# Designing a minibinder for a MIP18 family-like protein

A methionine flanked by acidic residues sits on a helix of the target, beside a strand whose backbone is open to pairing. This site belongs to a MIP18 family-like domain-containing protein from Aerococcaceae, and its partner here is a 66-residue minibinder. All structures and outcomes below are computed predictions, so real binding may differ.

Target sequence: MSEENFTDLSKFEDLKLMDEALYEECIQALEQVIDPELGIDIVNLGLIYDLLYDGEGHLLIKMTLTTMGCPLQDVLMESAAIALDDVDTIKEMKIDLVWVPAWTTKRLSRYARIALGIR

Starting binder: SAVELAREFEEFVRRNAKSPREAVRLNREFERRTGFKGGQPSIYRKKGRPVYAVEFPEEVLRRLEQ

In silico complex, binder last:
Amino acid sequence: MSEENFTDLSKFEDLKLMDEALYEECIQALEQVIDPELGIDIVNLGLIYDLLYDGEGHLLIKMTLTTMGCPLQDVLMESAAIALDDVDTIKEMKIDLVWVPAWTTKRLSRYARIALGIR
Amino acid sequence: SAVELAREFEEFVRRNAKSPREAVRLNREFERRTGFKGGQPSIYRKKGRPVYAVEFPEEVLRRLEQ
């Protein structure tokens, strides 16, 4: 059912380049998802690798987990999906948990580095 | 075939996993039993209805055939 909209990935392109306003709306929603161990949102933690969009309301998210956070961080995938329910333009979504490239502290935003005391 | 087994596992997870954690656990068990690596946990969500999955990318499936 929802899987058929994500079978042909050639239709998916960088959301920010396709629709910057929708991209900002999605980022705003994702910023509400907080890693409970680190107290930092998943966007500032650098966990969102890609936001890809097909122009027809179907969003593909590639995200990862930190080596620093909660051992049960897989719940964050579901929290991200739930947060994006508030973005009316998005009809369906797929979130892929990816491990490559490996997450490192280099992906932290400046805000996150300050909050975690990492230089 | 190895590809058929991987496809059957994908379907099994979609029908039975009730959380992202369960999909990850099932994938680890599949790897342990078969040696097949490269399963990728995923969530599909439509109108608040989630499906939890493990999927083998096409490049991984091609390697299983060889």

Every mutation is made in the binder, on the best design so far, called the parent sequence.

## R14H

R14, in the binder's first helix, forms a salt bridge with target E3. The R14H variant is predicted to bind far less tightly than the parent sequence. No reliable pose emerges; histidine, shorter and mostly neutral, probably cannot maintain the bridge.

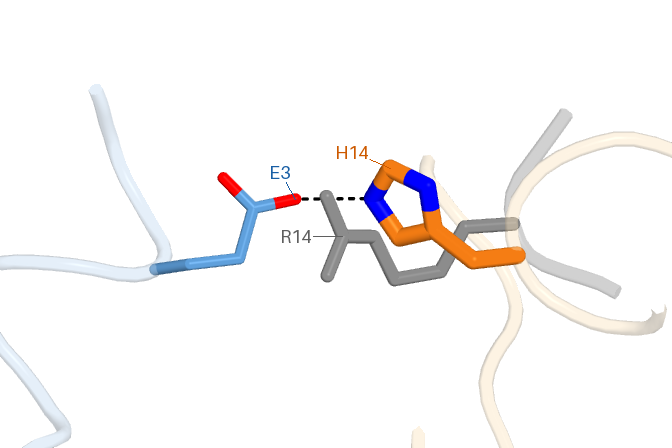
R14H near target E3, with the old side chain gray, the new one orange and target residues blue. Dashes in these pictures mark polar contacts in a single prediction; the text goes by what most predictions agree on, which may be fewer bonds.

## Y44K

Y44, on the binder's first strand, rests against target E3, F6 and K94. The predicted effect of Y44K is weaker binding. The binder's placement becomes uncertain, perhaps because flexible lysine lacks the ring's broad packing surface.

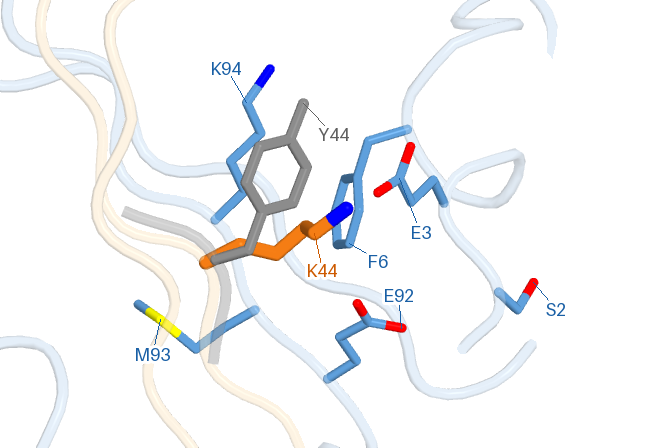
Y44K beside target E3, F6 and K94.

## Y44R

Arginine now replaces the same tyrosine next to target E3, F6 and K94. This mutation is expected to destabilize binding. No dependable pose results, suggesting that a flat, charged group is a poor substitute for the ring.

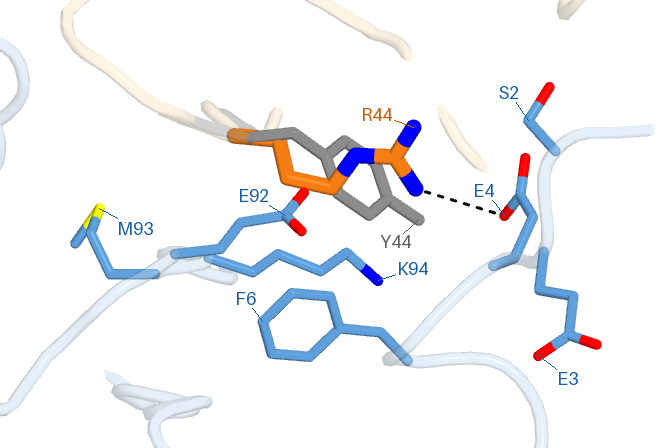
Y44R with target E3, E4, F6 and K94.

## Y44E

Glutamate brings a negative charge to where Y44 meets target E3, F6 and K94. The modelled interaction loses much of its strength. The geometry is unresolved, but repulsion from target E3 could compound the loss of the ring.

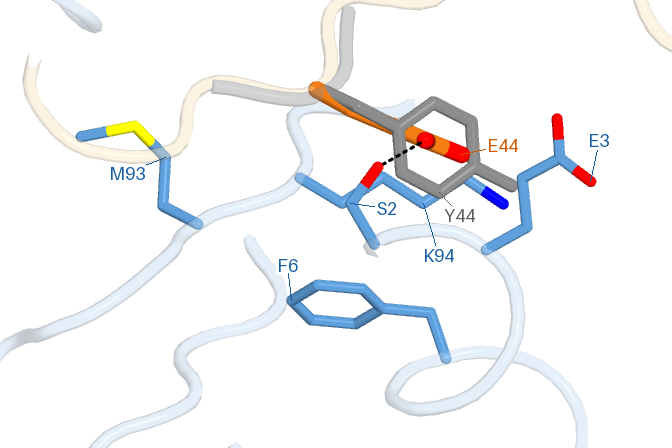
Y44E near target E3, F6 and K94.

## R14S+Y44F

This variant changes both R14, which pairs with target E3, and Y44, which touches target E3, F6 and K94. Relative to the parent sequence, it makes the predicted interaction much weaker, with no clear pose. Losing the salt bridge might suffice, as R14H suggests, so phenylalanine cannot be judged separately.

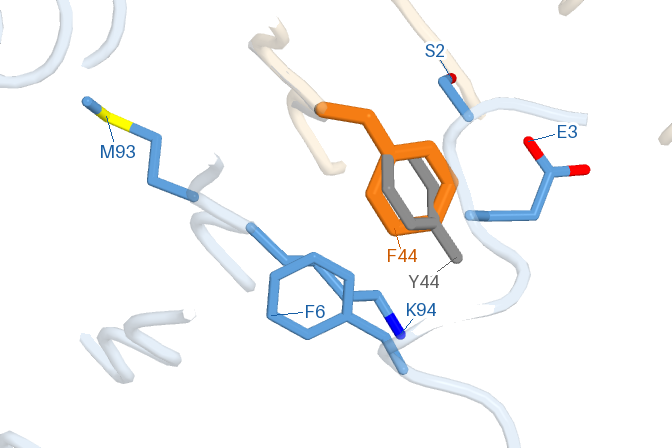
Y44F beside target E3, F6 and K94.

## R45M+K46E

On the first strand, R45 contacts target A81, I82 and M93 and forms a salt bridge with D85, while binder K46 forms one with target E92. The variant is predicted to bind more tightly and becomes the parent sequence.

M45 lies against target A81 and D85, and E46 has no steady partner. Elsewhere, binder S19 gains packing against target D74, and binder V24 and P41 reach target W99, though Y44 leaves target F6. The new packing may outweigh the lost bridges, but neither mutation can take the credit alone.

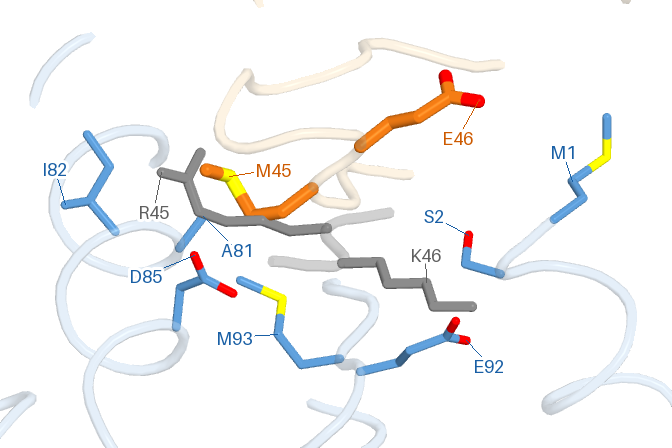
R45M+K46E with target A81, D85, E92 and M93.

## M45I+E55V

M45 touches target A81 and D85. E55, on the second strand, forms a salt bridge with target K94, close to acidic E3 and D96. The expected effect of this pair is much weaker binding. No trustworthy pose remains; either the lost bridge or isoleucine's shorter reach could be responsible.

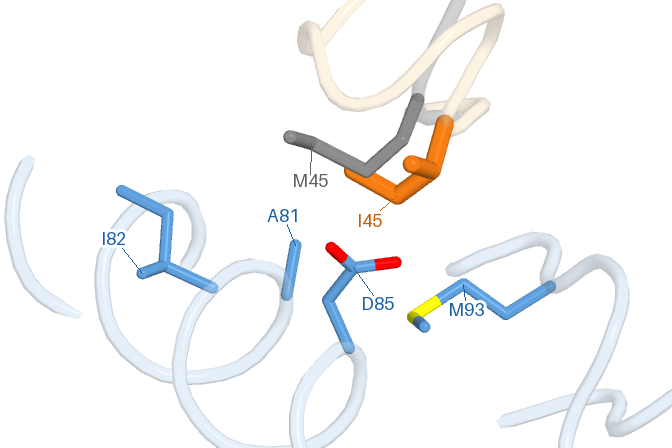
M45I near target A81, I82, D85 and M93.

## Y44E after R45M+K46E

In this parent sequence, Y44 leans only on target K94. Glutamate here is computed to destabilize binding. The binder shifts, and E44 keeps the K94 contact and hydrogen-bonds to target S2, but sits near target E92. That repulsion, along with lost contacts to target D74 and W99, may explain the decline.

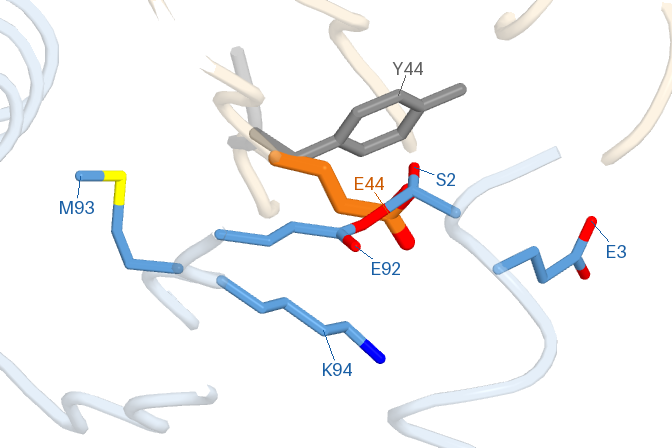
Y44E among target S2, E92 and K94.

## S19P

S19, in the loop before the second helix, hydrogen-bonds to target D74. With proline, the predicted interaction loses a great deal of strength. P19 only grazes D74, while binder P20 and Y52 lose their packing against target M77 and E78, respectively. Serine's hydroxyl may help position the start of this helix.

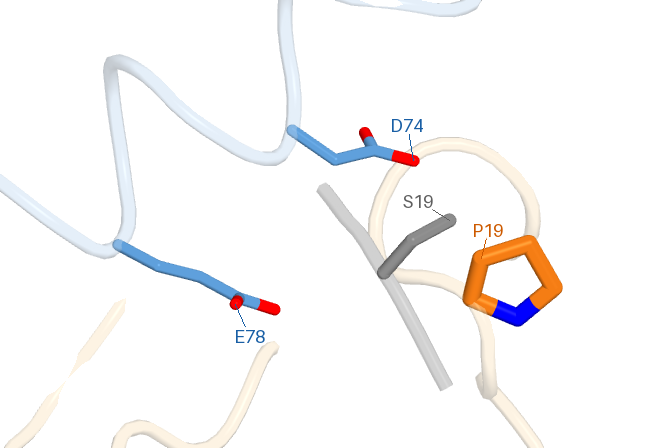
S19P with target D74 and E78.

## I43P

I43, on the first strand, presses against target M77 and shares a backbone hydrogen bond with target I95. Relative to the parent sequence, I43P makes the modelled interaction far weaker. No convincing pose appears. Proline lacks a backbone NH and probably disrupts both strand pairing and packing.

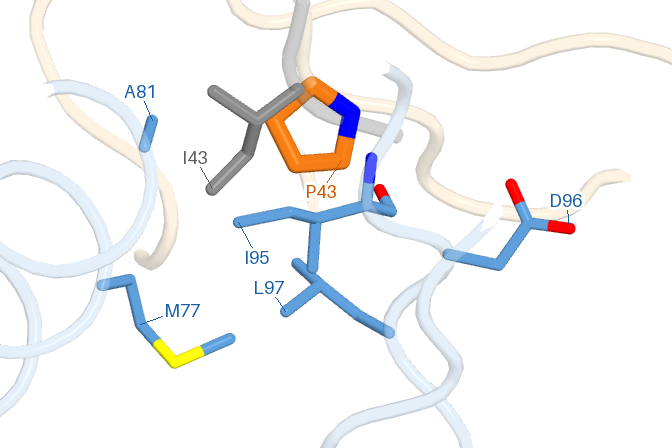
I43P laid onto the earlier design's pose, near target M77 and I95.

## P20M+S42V

P20, in the second helix, touches target D74 and M77. S42, on the first strand, touches target K94 and hydrogen-bonds to D96. This variant is predicted to bind more tightly and becomes the parent sequence.

In a shifted pose, M20 adds packing and a backbone hydrogen bond with target E78, while V42 lies against target K94 and D96. Binder Y44 regains target F6, and M45 pairs with the backbone of target M93. A closer overall fit is plausible, though each mutation's share is unknown.

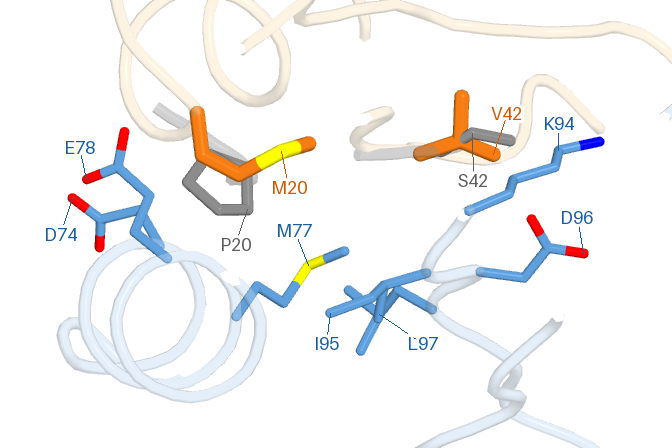
P20M+S42V with target D74, M77, E78, K94 and D96.

## E46K+Y52N

E46 sits near the like-charged target E92, and Y52, on the second strand, packs and hydrogen-bonds with target E78. Predicted binding stays about the same, so the parent sequence is kept. K46 rests against E92, while N52 scarcely reaches E78. Relief of repulsion may offset lost contact, or both changes may matter little.

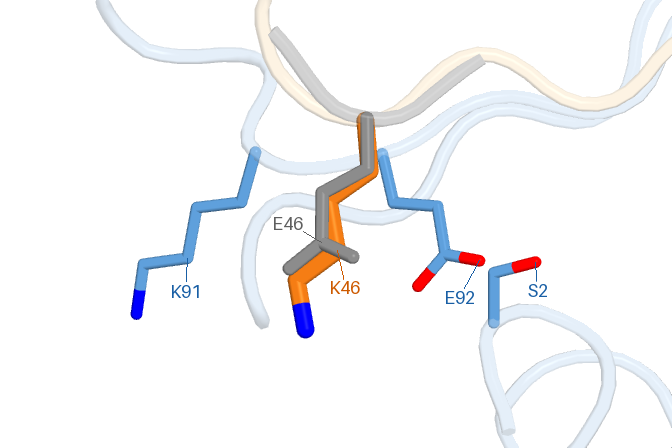
E46K near target S2, K91 and E92.

## Y44I

Y44 again contacts target E3, F6 and K94. Replacing it with isoleucine is expected to destabilize binding. I44 touches target E3, E92 and K94 but misses F6, suggesting that an aromatic ring offers more here than hydrophobicity alone.

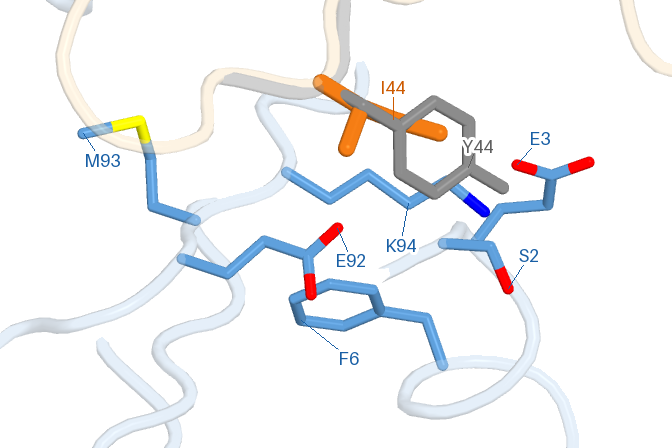
Y44I with target E3, F6, E92 and K94.

## Q40H

Q40, on the first strand, only brushes target L97. With histidine, the modelled interaction gains strength, and Q40H joins the parent sequence. H40 hydrogen-bonds to target D96, and binder P41 gains contact with target M77, although Y52 loses its hydrogen bond to target E78. The rigid ring probably presents a well-placed donor to the aspartate.

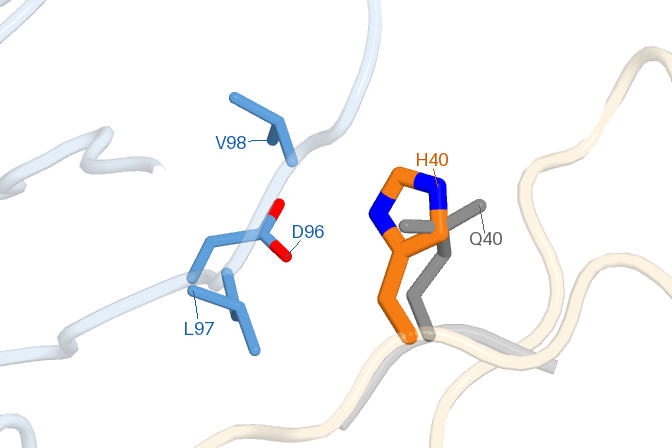
Q40H beside target D96, L97 and V98.

## S19A+V24L

S19 now makes only a glancing contact with target E78, while V24, in the second helix, meets target Q73. Relative to the parent sequence, this pair makes the predicted interaction much weaker. Without a reliable pose the cause is open: alanine cannot cap a helix as serine can, and leucine may crowd its neighbours.

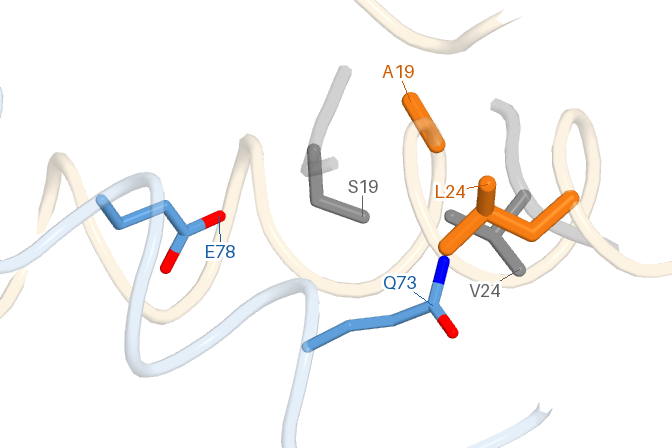
S19A+V24L with target Q73 and E78.

## P41Y

P41, on the first strand, touches target M77 and L97 and pairs with the L97 backbone. The P41Y variant is predicted to bind more tightly and becomes the parent sequence. Y41 keeps those contacts and reaches target Q73, which binder V24 gives up. The larger ring likely covers more of the surface between the target's helix and strand.

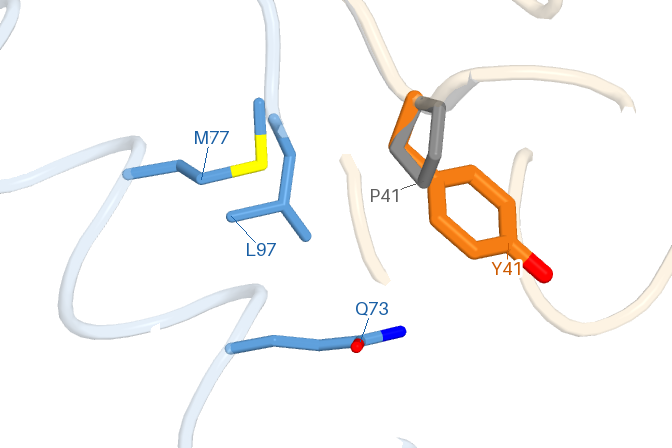
P41Y among target Q73, M77 and L97.

## I43Q

I43 lies against target M77 and E78 and pairs with the backbone of target I95. The expected effect of I43Q is far weaker binding, with no settled pose. Glutamine can still make backbone hydrogen bonds, so the branched, nonpolar side chain itself appears to matter.

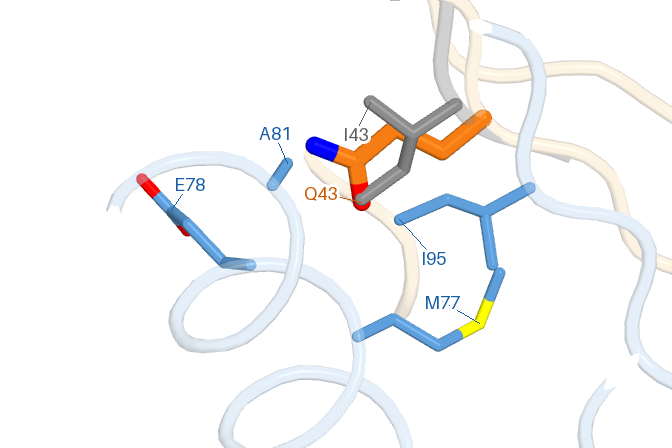
I43Q near target M77, E78, A81 and I95.

## M20Y+E55P

M20 contacts target D74, M77 and E78, while E55 holds its salt bridge to target K94. Together, these mutations are computed to destabilize binding severely. The binder cannot be placed with confidence. Proline removes the bridge and may distort the second strand, and tyrosine may be too bulky, but the effects cannot be separated.

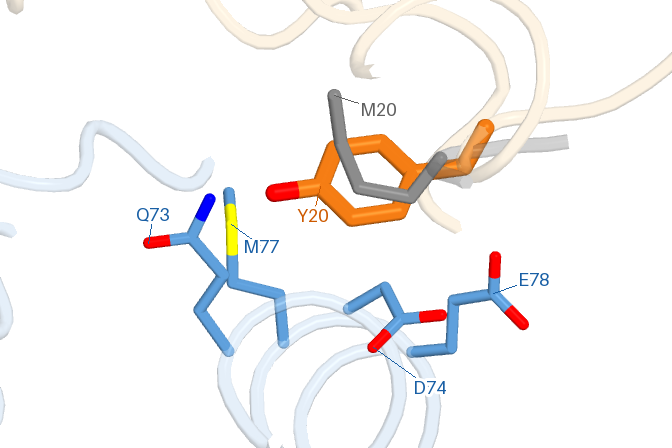
M20Y laid onto the earlier design's pose, near target Q73, D74, M77 and E78.

## P20M+Q40H+P41Y+S42V+R45M+K46E

The best design overall carries these six mutations and is predicted to bind far more tightly than the starting binder, with a confidently modelled interface.

Final binder: SAVELAREFEEFVRRNAKSMREAVRLNREFERRTGFKGGHYVIYMEKGRPVYAVEFPEEVLRRLEQ

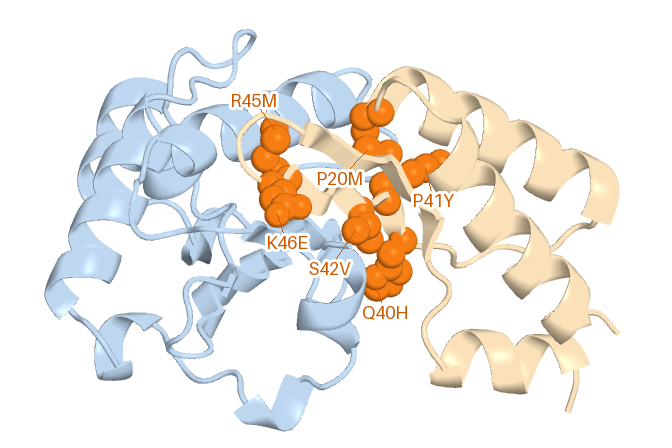
The whole final complex, with the target pale blue, the binder pale orange and side chains that differ from the start as orange spheres.

## What this target wants from a binder

The predictions favor a binder strand whose positions 41, 43 and 45 pair with the backbones of target L97, I95 and M93. Around target M77, they favor nonpolar packing from an aromatic Y41, a branched I43 and a flexible M20. On the strand's other face, they prefer tyrosine at 44 against target F6 and K94, and histidine at 40 hydrogen-bonding to target D96. Valine at 42 and methionine at 45 also fit, although they, like M20, were introduced only in pairs. Binder position 46 seems to tolerate either charge.

The predictions disfavor proline or glutamine at 43, charged residues or isoleucine at 44, histidine at 14 and proline at 19. They support keeping R14 and S19, even though neither makes a firm target contact in the final model. The salt bridge from binder E55 to target K94 also looks worth preserving, though that evidence comes only from double mutations.